Researcher: How does an antibody grip a surface where greasy side chains lie among charged ones? It has to cover the nonpolar parts without taking water from polar groups it cannot partner. The site in question belongs to a ubiquitin-like domain-containing protein from a marine sediment metagenome.

The target sequence is: MAGQPMKVTVDSNMSIYGVFQPPIDIELQEPENTLRGLLKGLSDLCKSVDFISRGEIGSDIQKVLVNDEESYSLDNALHDGDKVTVVVEMAPLGGG

The starting antibody Fv, numbered sequentially along each chain, is: VH: QVQLQQSGAELVKPGASVKLSCKASGYSSFHAGVYWVKQRPGQGLEWIGEIITFLNKINFNEKFKSKATLTVDKSSSTAYMQLSSLTSEDSAVYYCTRNGSLDYWGQGTLVTVSA VL: DIQMTQSPASLSVSVGETVTITCRASENIYNALAWYQQKQGKSPQLLVYAASKLEDGVPSRFSGSGSGTQYSLKINSLQSEDFGSYYCQHYYNRPWTFGGGTKLEIK

A model of the two together, with the target as the first chain:
């Protein structure tokens, strides 16, 4: 029972040199086609930012948007073509 | 909980190939990627390369690009590294890891290349 | 490639002492630096990431600091279980490279 790979577009105010330069397309498969699965994968890729830790949204994250609407429903399914924006907590005057 | 179980020690002859495995337990443990590290006695740690399934990318340390081949079998949650044209310089312990998951190094696989 | 120069190569100290291990990158790595502990016969284990963030479960006597090209791992009030080898590693770009290691031995 092979799941069709699905793609979500991830955007962010943050980048990781040589690995994560948003916006990027991320491939997901069941059962990891959820916000939780996406954030766990991003944490695995980006050691500098805790996107998710111990089952909860990481403390470095200001907010998460799914299709431009704020969402924290970690286990709801994402669908092919969804846009996920992760806003990382930044220093007051520094953006990047 | 993710645990990485690596295949057992290998004793091989120069010029042969060996295929090392790294099986993850837990949910789809390699959906983001898997990374490989070499450790020779007295020479520290070297990053070999990675397969980042999340991005459909394979990256190598240039030193190992012609030596190692990396694959992942998602259906069995098993990553593989094949080492070709073995020499005594390839005798080492080889570790698999997950990015950002440093409590989840495999136990290592000893490869000994002996005539 | 970014080269990581780690010092000292070995250090003999007593329980209760404070230890500092240093790591210098050949170019700016923007705090993309990790420290690992490896006990004899075991896999490496993460102590510090992002130069100064302590991994969950690591005792608070460990701390990381630094920026740019100069980084340090400090162990306050050394315990008997802290002896082993320590490695720094950058993950700023590819390839990732490790320092040469520091062997911490009981005096």
């Amino acid at each position: 029972m092979a799941g069709q790979p699905m793609k979500v577009t991830v955007d962010s105010n943050m980048s990781i040199y040589g690995v994560f330069q948003p916006p990027i397309d991320i491939e997901l498969q069941e059962p990891e086609n959820t916000l939780r699965g996406l954030l766990k994968g991003l944490s695995d890729l980006c050691k500098s930012v805790d996107f998710i830790s111990r089952g909860e949204i990481g403390s470095d994250i200001q907010k998460v948007l799914v299709n431009d609407e704020e969402s924290y429903s970690l286990d709801n399914a994402l669908h092919d073509g969804d846009k996920v924006t992760v806003v990382v907590e930044m220093a007051p005057l520094g953006g990047g | 909980q993710v645990q990485l179980q690596q295949s057992g020690a290998e004793l091989v002859k120069p010029g042969a190939s060996v295929k090392l495995s790294c099986k993850a337990s837990g949910y789809s443990s390699f959906h983001a990627g898997v990374y490989w590290v070499k450790q020779r006695p007295g020479q520290g740690l070297e990053w070999i390369g990675e397969i980042i399934t999340f991005l459909n990318k394979i990256n190598f340390n240039e030193k190992f690009k012609s030596k190692a081949t990396l694959t992942v079998d998602k259906s069995s949650s098993t990553a593989y590294m094949q080492l070709s044209s073995l020499t005594s310089e390839d005798s080492a312990v080889y570790y698999c890891t997950r990015n950002g998951s440093l409590d989840y190094w495999g136990q290592g696989t000893l490869v000994t290349v002996s005539a | 490639d970014i080269q990581m120069t780690q010092s000292p190569a070995s250090l003999s100290v007593s329980v209760g002492e404070t230890v500092t291990i240093t790591c210098r990158a050949s170019e700016n790595i923007y705090n993309a630096l990790a420290w690992y502990q490896q006990k004899q016969g075991k896999s490496p284990q993460l102590l510090v990431y992002a130069a100064s963030k302590l991994e969950d479960g690591v005792p608070s006597r460990f701390s990381g600091s630094g920026s740019g090209t100069q980084y340090s791992l400090k162990i306050n009030s050394l315990q008997s279980e802290d002896f082993g080898s320590y490695y720094c590693q950058h993950y700023y770009n590819r390839p990732w490279t490790f320092g040469g290691g520091t062997k911490l031995e009981i005096k």

Modeller: The structures and binding effects described here, however plausible, are computed rather than measured. The starting design has no reliable placement on the target. Antibody residues carry the label VH or VL, and all others belong to the target.

Researcher: What happens with VH Phe54Glu in CDR-H2 and VH Gly100Lys in CDR-H3?

Modeller: This candidate ranks lower than the starting design and is dropped. Charges replace an aromatic ring and a flexible glycine, but neither design has a dependable pose, so contacts cannot explain the result.

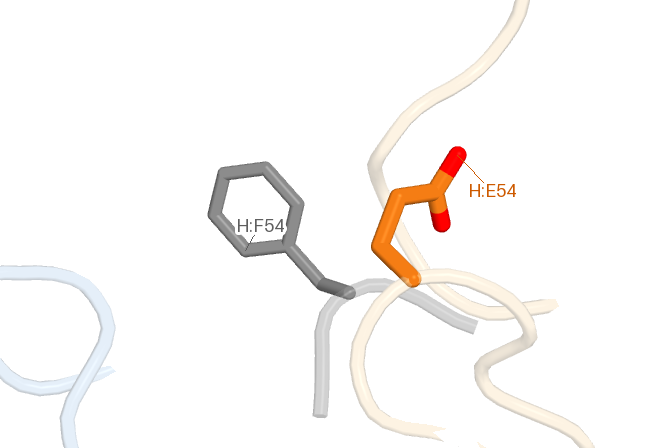
VH Phe54Glu is shown with the old binder laid onto the new pose, the old side chain gray and the new one orange; target residues, blue in close-ups, are too distant to appear. These views use one predicted model apiece and draw its polar contacts as dashes; the text goes by what most predictions agree on, which may be fewer bonds.

Researcher: And VH Phe54Trp with VL Tyr92Phe in CDR-L3?

Modeller: The pair is predicted to be deleterious relative to the start. Both positions stay aromatic, one growing and the other losing a hydroxyl. The placement remains uncertain, and neither change can be singled out.

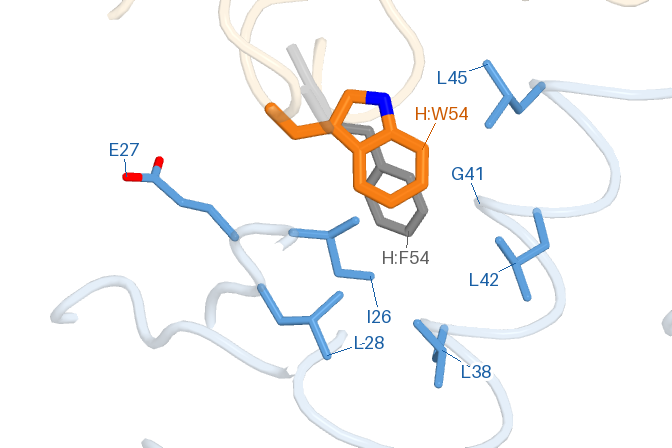
VH Phe54Trp is shown with target Ile26, Glu27, Leu28, Leu38, Gly41, Leu42 and Leu45.

Researcher: What about VH Lys57Leu in CDR-H2 with VH Asn99Asp in CDR-H3?

Modeller: Together they are predicted to diminish binding, so the starting design stays. Both make the antibody more negative, which might suit a target rich in acidic residues poorly, but there is no trustworthy pose to support that inference.

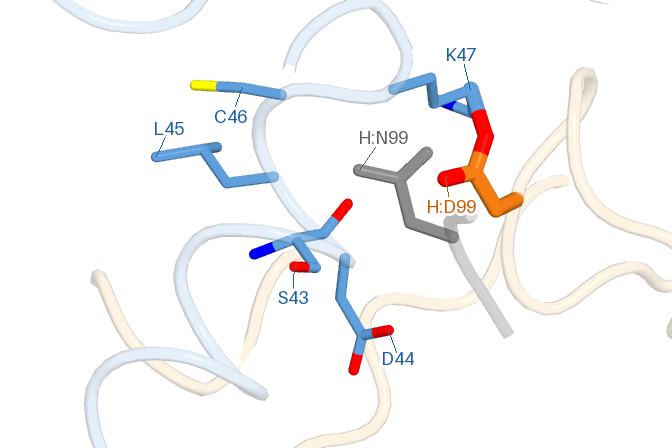
VH Asn99Asp is shown with target Ser43 through Lys47.

Researcher: How does VL Tyr30Phe in CDR-L1 fare alone?

Modeller: It is predicted to be neutral and is not kept. The ring loses only its hydroxyl, and with both poses unresolved, its role cannot be read from this candidate.

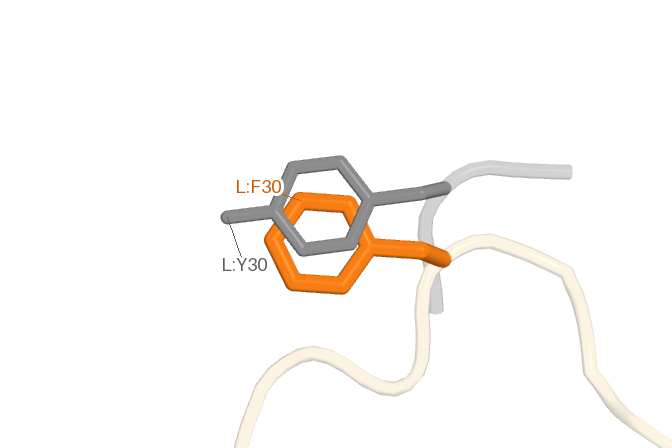
VL Tyr30Phe is shown with no target residue near enough to draw.

Researcher: Suppose VH Ser28Pro in CDR-H1 is combined with VL Tyr91Arg in CDR-L3.

Modeller: That candidate ranks lower than the start. Proline restricts the backbone and arginine puts a charge in place of a ring, but the antibody still finds no definite position, leaving the cause open.

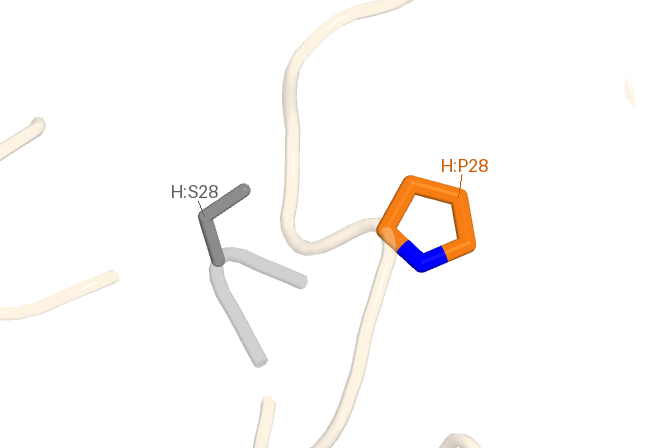
VH Ser28Pro is shown with the old binder laid onto the new pose and no target residue within drawing range.

Researcher: What does VL Arg94Met do in CDR-L3?

Modeller: It is predicted to destabilize the complex compared with the start. Methionine keeps a long side chain while removing the positive charge. No reliable contacts are available before or after.

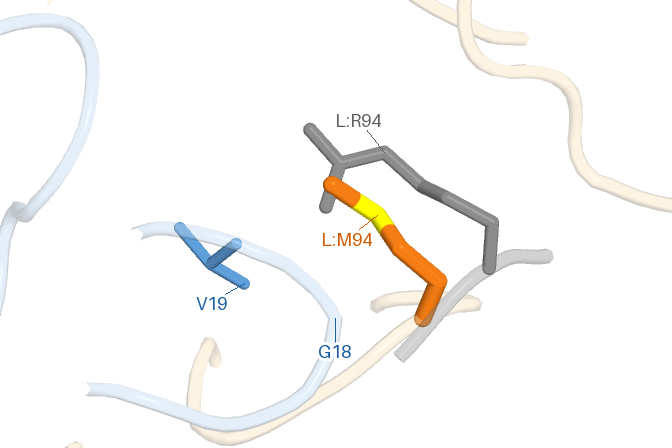
VL Arg94Met is shown with target Gly18 and Val19.

Researcher: And reversing that charge with VL Arg94Asp?

Modeller: This also ranks lower, and the start remains the best design so far. Since both a neutral and an acidic replacement lose ground, arginine's charge or hydrogen bonding may be useful, although the poses are too uncertain to show how.

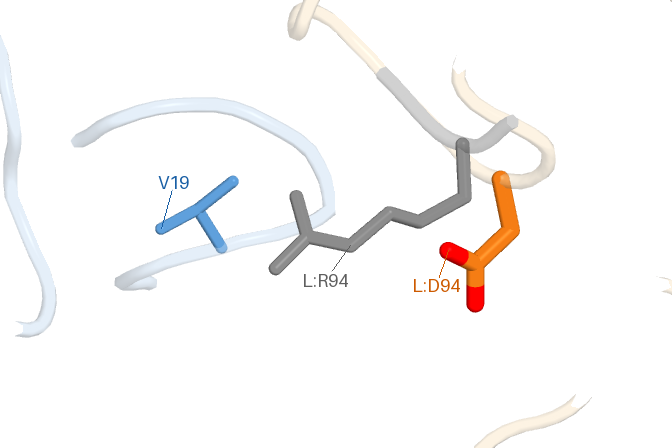
VL Arg94Asp is shown with target Val19.

Researcher: What about VH Ser101Gln and VH Asp103Glu, both in CDR-H3?

Modeller: They are predicted to boost binding greatly, and this becomes the best design so far. A well-defined pose appears. VH Gln101 lies against target Lys47 and hydrogen bonds to its backbone, while VH Glu103 touches the same lysine and forms a salt bridge with it. Both side chains are longer than those they replace, so added reach may be the reason, though their contributions cannot be separated.

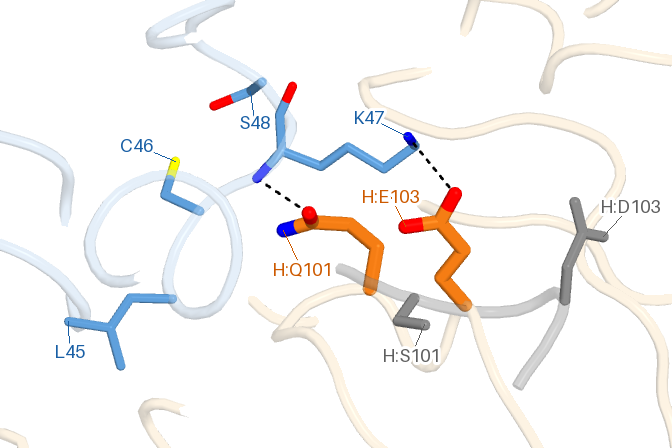
VH Ser101Gln and VH Asp103Glu are shown with target Leu45 through Ser48, the old binder laid onto the new pose.

Researcher: From that design, what follows from VH Tyr27Gln in CDR-H1 with VH Gln101Asp?

Modeller: The candidate ranks far lower and is discarded. Beforehand, VH Tyr27 only grazes target Lys40, whereas VH Gln101 bonds to the backbone of Lys47. Afterwards no dependable pose remains. Aspartate is shorter than glutamine and its charged side chain cannot donate a hydrogen bond, which makes it a plausible cause.

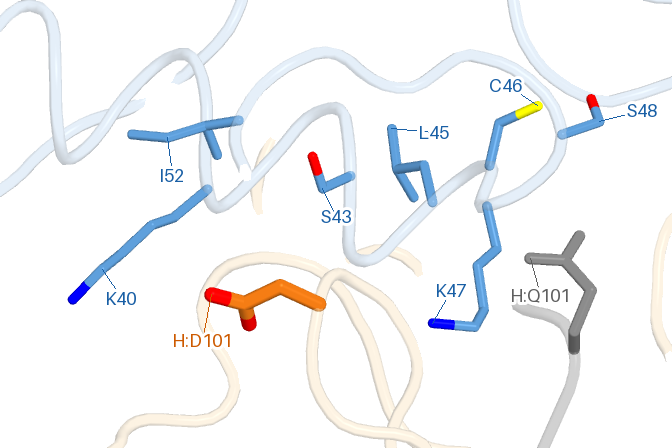
VH Gln101Asp is shown with the variant laid onto the earlier pose, near target residues including Leu45, Cys46, Lys47 and Ser48.

Researcher: And VH His31Phe in CDR-H1, again with VH Gln101Asp?

Modeller: This pair is predicted to be strongly deleterious and is not kept either. In the best design so far, VH His31 brushes target Asp44 and VH Gln101 holds Lys47, but the candidate cannot be placed with confidence. Suspicion of the shared aspartate grows, although phenylalanine may contribute.

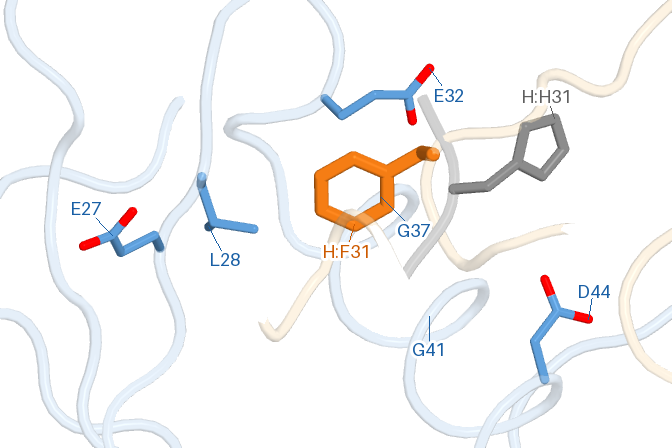
VH His31Phe is shown with target Glu27, Leu28, Glu32, Gly37, Gly41 and Asp44.

Researcher: How about VH Phe54Gln with VH Asn99Pro?

Modeller: They are predicted to destabilize the complex severely, and both are dropped. VH Phe54 normally nestles among target Ile26, Leu28, Gly41, Leu42 and Leu45, where a strand meets a helix, and its backbone hydrogen bonds to that of Glu27. VH Asn99 rests against target Asp44. With the changes, the pose becomes uncertain. A polar glutamine probably fits that hydrophobic patch poorly, and proline could also distort CDR-H3.

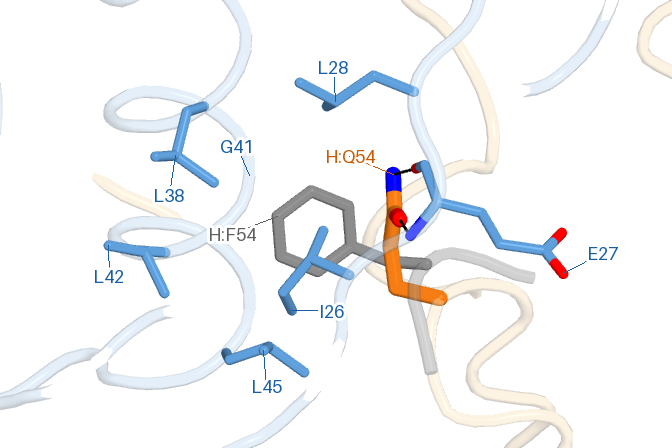
VH Phe54Gln is shown with target Ile26, Glu27, Leu28, Leu38, Gly41, Leu42 and Leu45.

Researcher: What does VH Asn99Gly do by itself?

Modeller: It is predicted to be beneficial and joins the best design so far. The contacts do not explain the gain, since glycine hardly reaches target Asp44 and VH Glu103 loses its salt bridge with Lys47. The loop may prefer extra room or backbone freedom. That would fit the lower ranks with aspartate and proline here, though each comes with a second change.

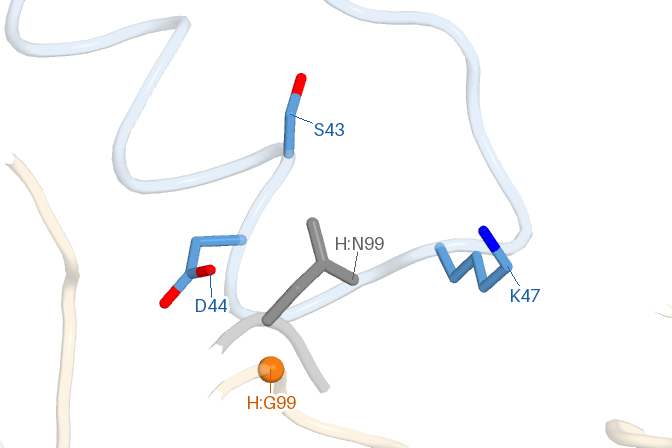
VH Asn99Gly is shown with target Ser43, Asp44 and Lys47.

Researcher: With that glycine in place, what about VH Gln101Asp and VL Lys53Gln in CDR-L2?

Modeller: They are predicted to diminish binding sharply and are set aside. VH Gln101 starts with its hydrogen bond to the target Lys47 backbone, and VL Lys53 with only a glancing contact to Ser48. The candidate has no settled pose. VH Gln101Asp now accompanies a large loss with three different partners, which strongly implicates it without isolating it.

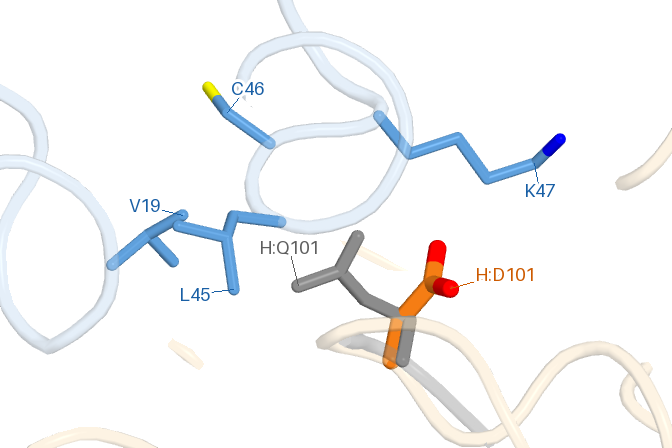
VH Gln101Asp is shown with target Val19, Leu45, Cys46 and Lys47, the variant laid onto the earlier pose.

Researcher: What comes of VH Thr53Lys in CDR-H2 with VL Tyr92Gly?

Modeller: The candidate ranks far higher, and both changes are carried forward. VH position 53 just skims target Glu27 before and after, so no new salt bridge is evident. VL Tyr92 lies against target Tyr17, while its glycine replacement only brushes Tyr17 and Gly18.

The gains appear elsewhere. The backbone of VH Gly33 hydrogen bonds to target Asp44, VH Gln101 adds a bond to the Leu45 backbone, and VL Ala32 meets Tyr17. Meanwhile VH Phe30 loses its packing against target Glu32, as does VH Glu103 against Lys47. Removing a bulky ring may let the interface settle differently, but either change could be responsible.

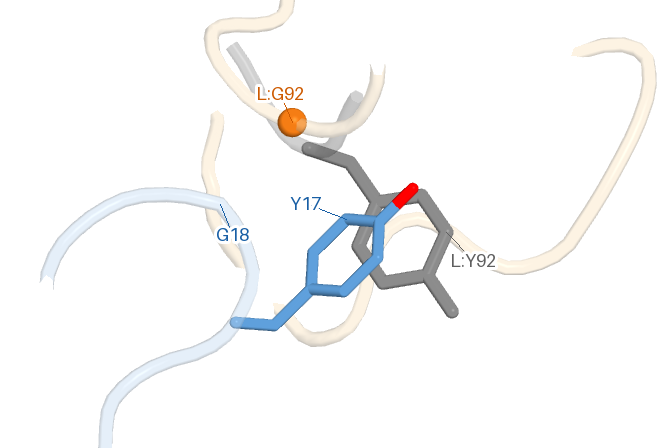
VL Tyr92Gly is shown with target Tyr17 and Gly18.

Researcher: And VH Leu55Trp in CDR-H2?

Modeller: It is predicted to be highly deleterious, so leucine stays. VH Leu55 sits against target Leu45. Tryptophan contacts Ile24, Ile26, Gly41, Leu42 and Leu45 and hydrogen bonds to the Gly41 backbone, but the antibody adopts a different pose. The large ring probably gains its local contacts at the expense of the overall fit.

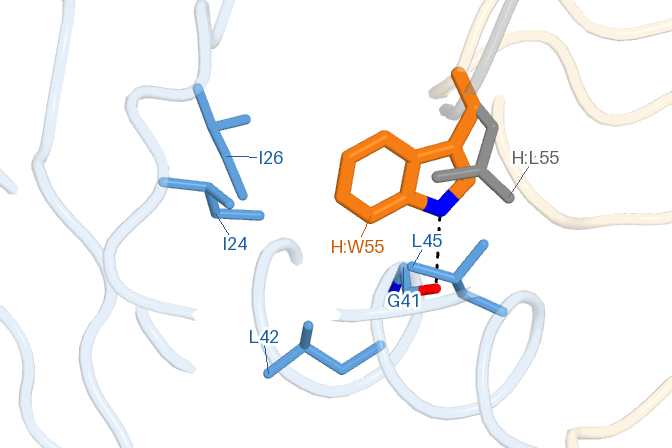
VH Leu55Trp is shown with target Ile24, Ile26, Gly41, Leu42 and Leu45, the old binder laid onto the new pose.

Researcher: What about VH His31Trp?

Modeller: It ranks about level with the best design so far and is not adopted. VH His31 now lies against target Leu28, Gln29 and Glu32, hydrogen bonding to Glu32 and the backbone of Gln29. Tryptophan keeps the packing and loses both bonds, so its broader surface may compensate for them.

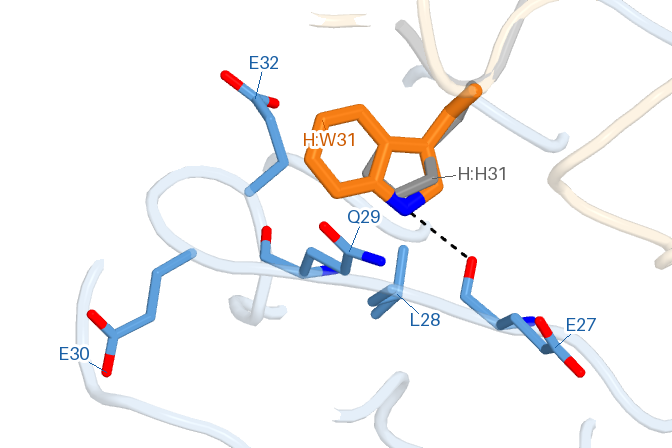
VH His31Trp is shown with target Glu27, Leu28, Gln29, Glu30 and Glu32.

Researcher: Which design is best overall?

Modeller: The one carrying VH Thr53Lys, VH Asn99Gly, VH Ser101Gln, VH Asp103Glu and VL Tyr92Gly. It ranks far higher than the start, and its interface is predicted with confidence.

Its sequence is: VH: QVQLQQSGAELVKPGASVKLSCKASGYSSFHAGVYWVKQRPGQGLEWIGEIIKFLNKINFNEKFKSKATLTVDKSSSTAYMQLSSLTSEDSAVYYCTRGGQLEYWGQGTLVTVSA VL: DIQMTQSPASLSVSVGETVTITCRASENIYNALAWYQQKQGKSPQLLVYAASKLEDGVPSRFSGSGSGTQYSLKINSLQSEDFGSYYCQHYGNRPWTFGGGTKLEIK

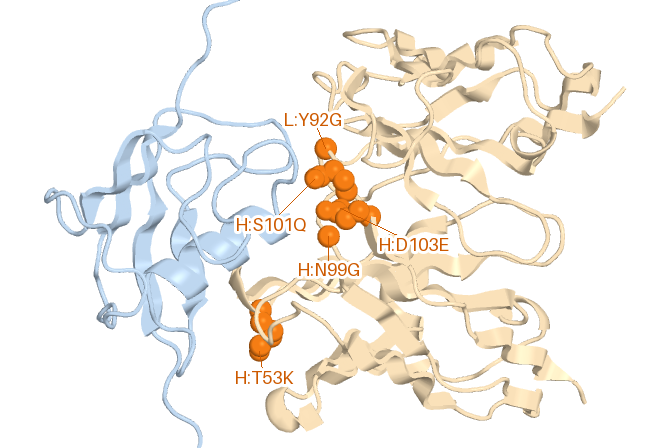
The whole final complex is shown with the target pale blue, the binder pale orange and the side chains that differ from the start as orange spheres.

Researcher: What does this target want from a binder?

Modeller: The predictions favor a hydrophobic center with polar contacts around it. VH Phe54 supplies a ring for the patch formed by target Ile26, Leu28, Leu38, Gly41, Leu42 and Leu45, with the moderately sized VH Leu55 beside it. VH Gln101 offers a long, neutral hydrogen bonding side chain to the backbone of Leu45 and Lys47, while the backbones of VH Gly33 and VH Gly100 engage Asp44. VH Asn56 bonds to target Glu27, and VH position 31 accepts histidine or tryptophan.

On the other chain, VL Tyr30, VL Ala32 and VL Asn93 surround target Tyr17, VL Tyr91 covers Val19, and VL Arg94 bonds to the Gly18 backbone. VL Tyr49 and VL Glu55 give target Lys47 a ring to rest on and a salt bridge.

The predictions also favor glycine at VH position 99 and, as a pair, VH Lys53 with VL Gly92. They disfavor tryptophan at VH position 55 and methionine or aspartate at VL position 94. On the evidence of combined changes, they also argue against replacing VH Phe54 or putting aspartate at VH position 101.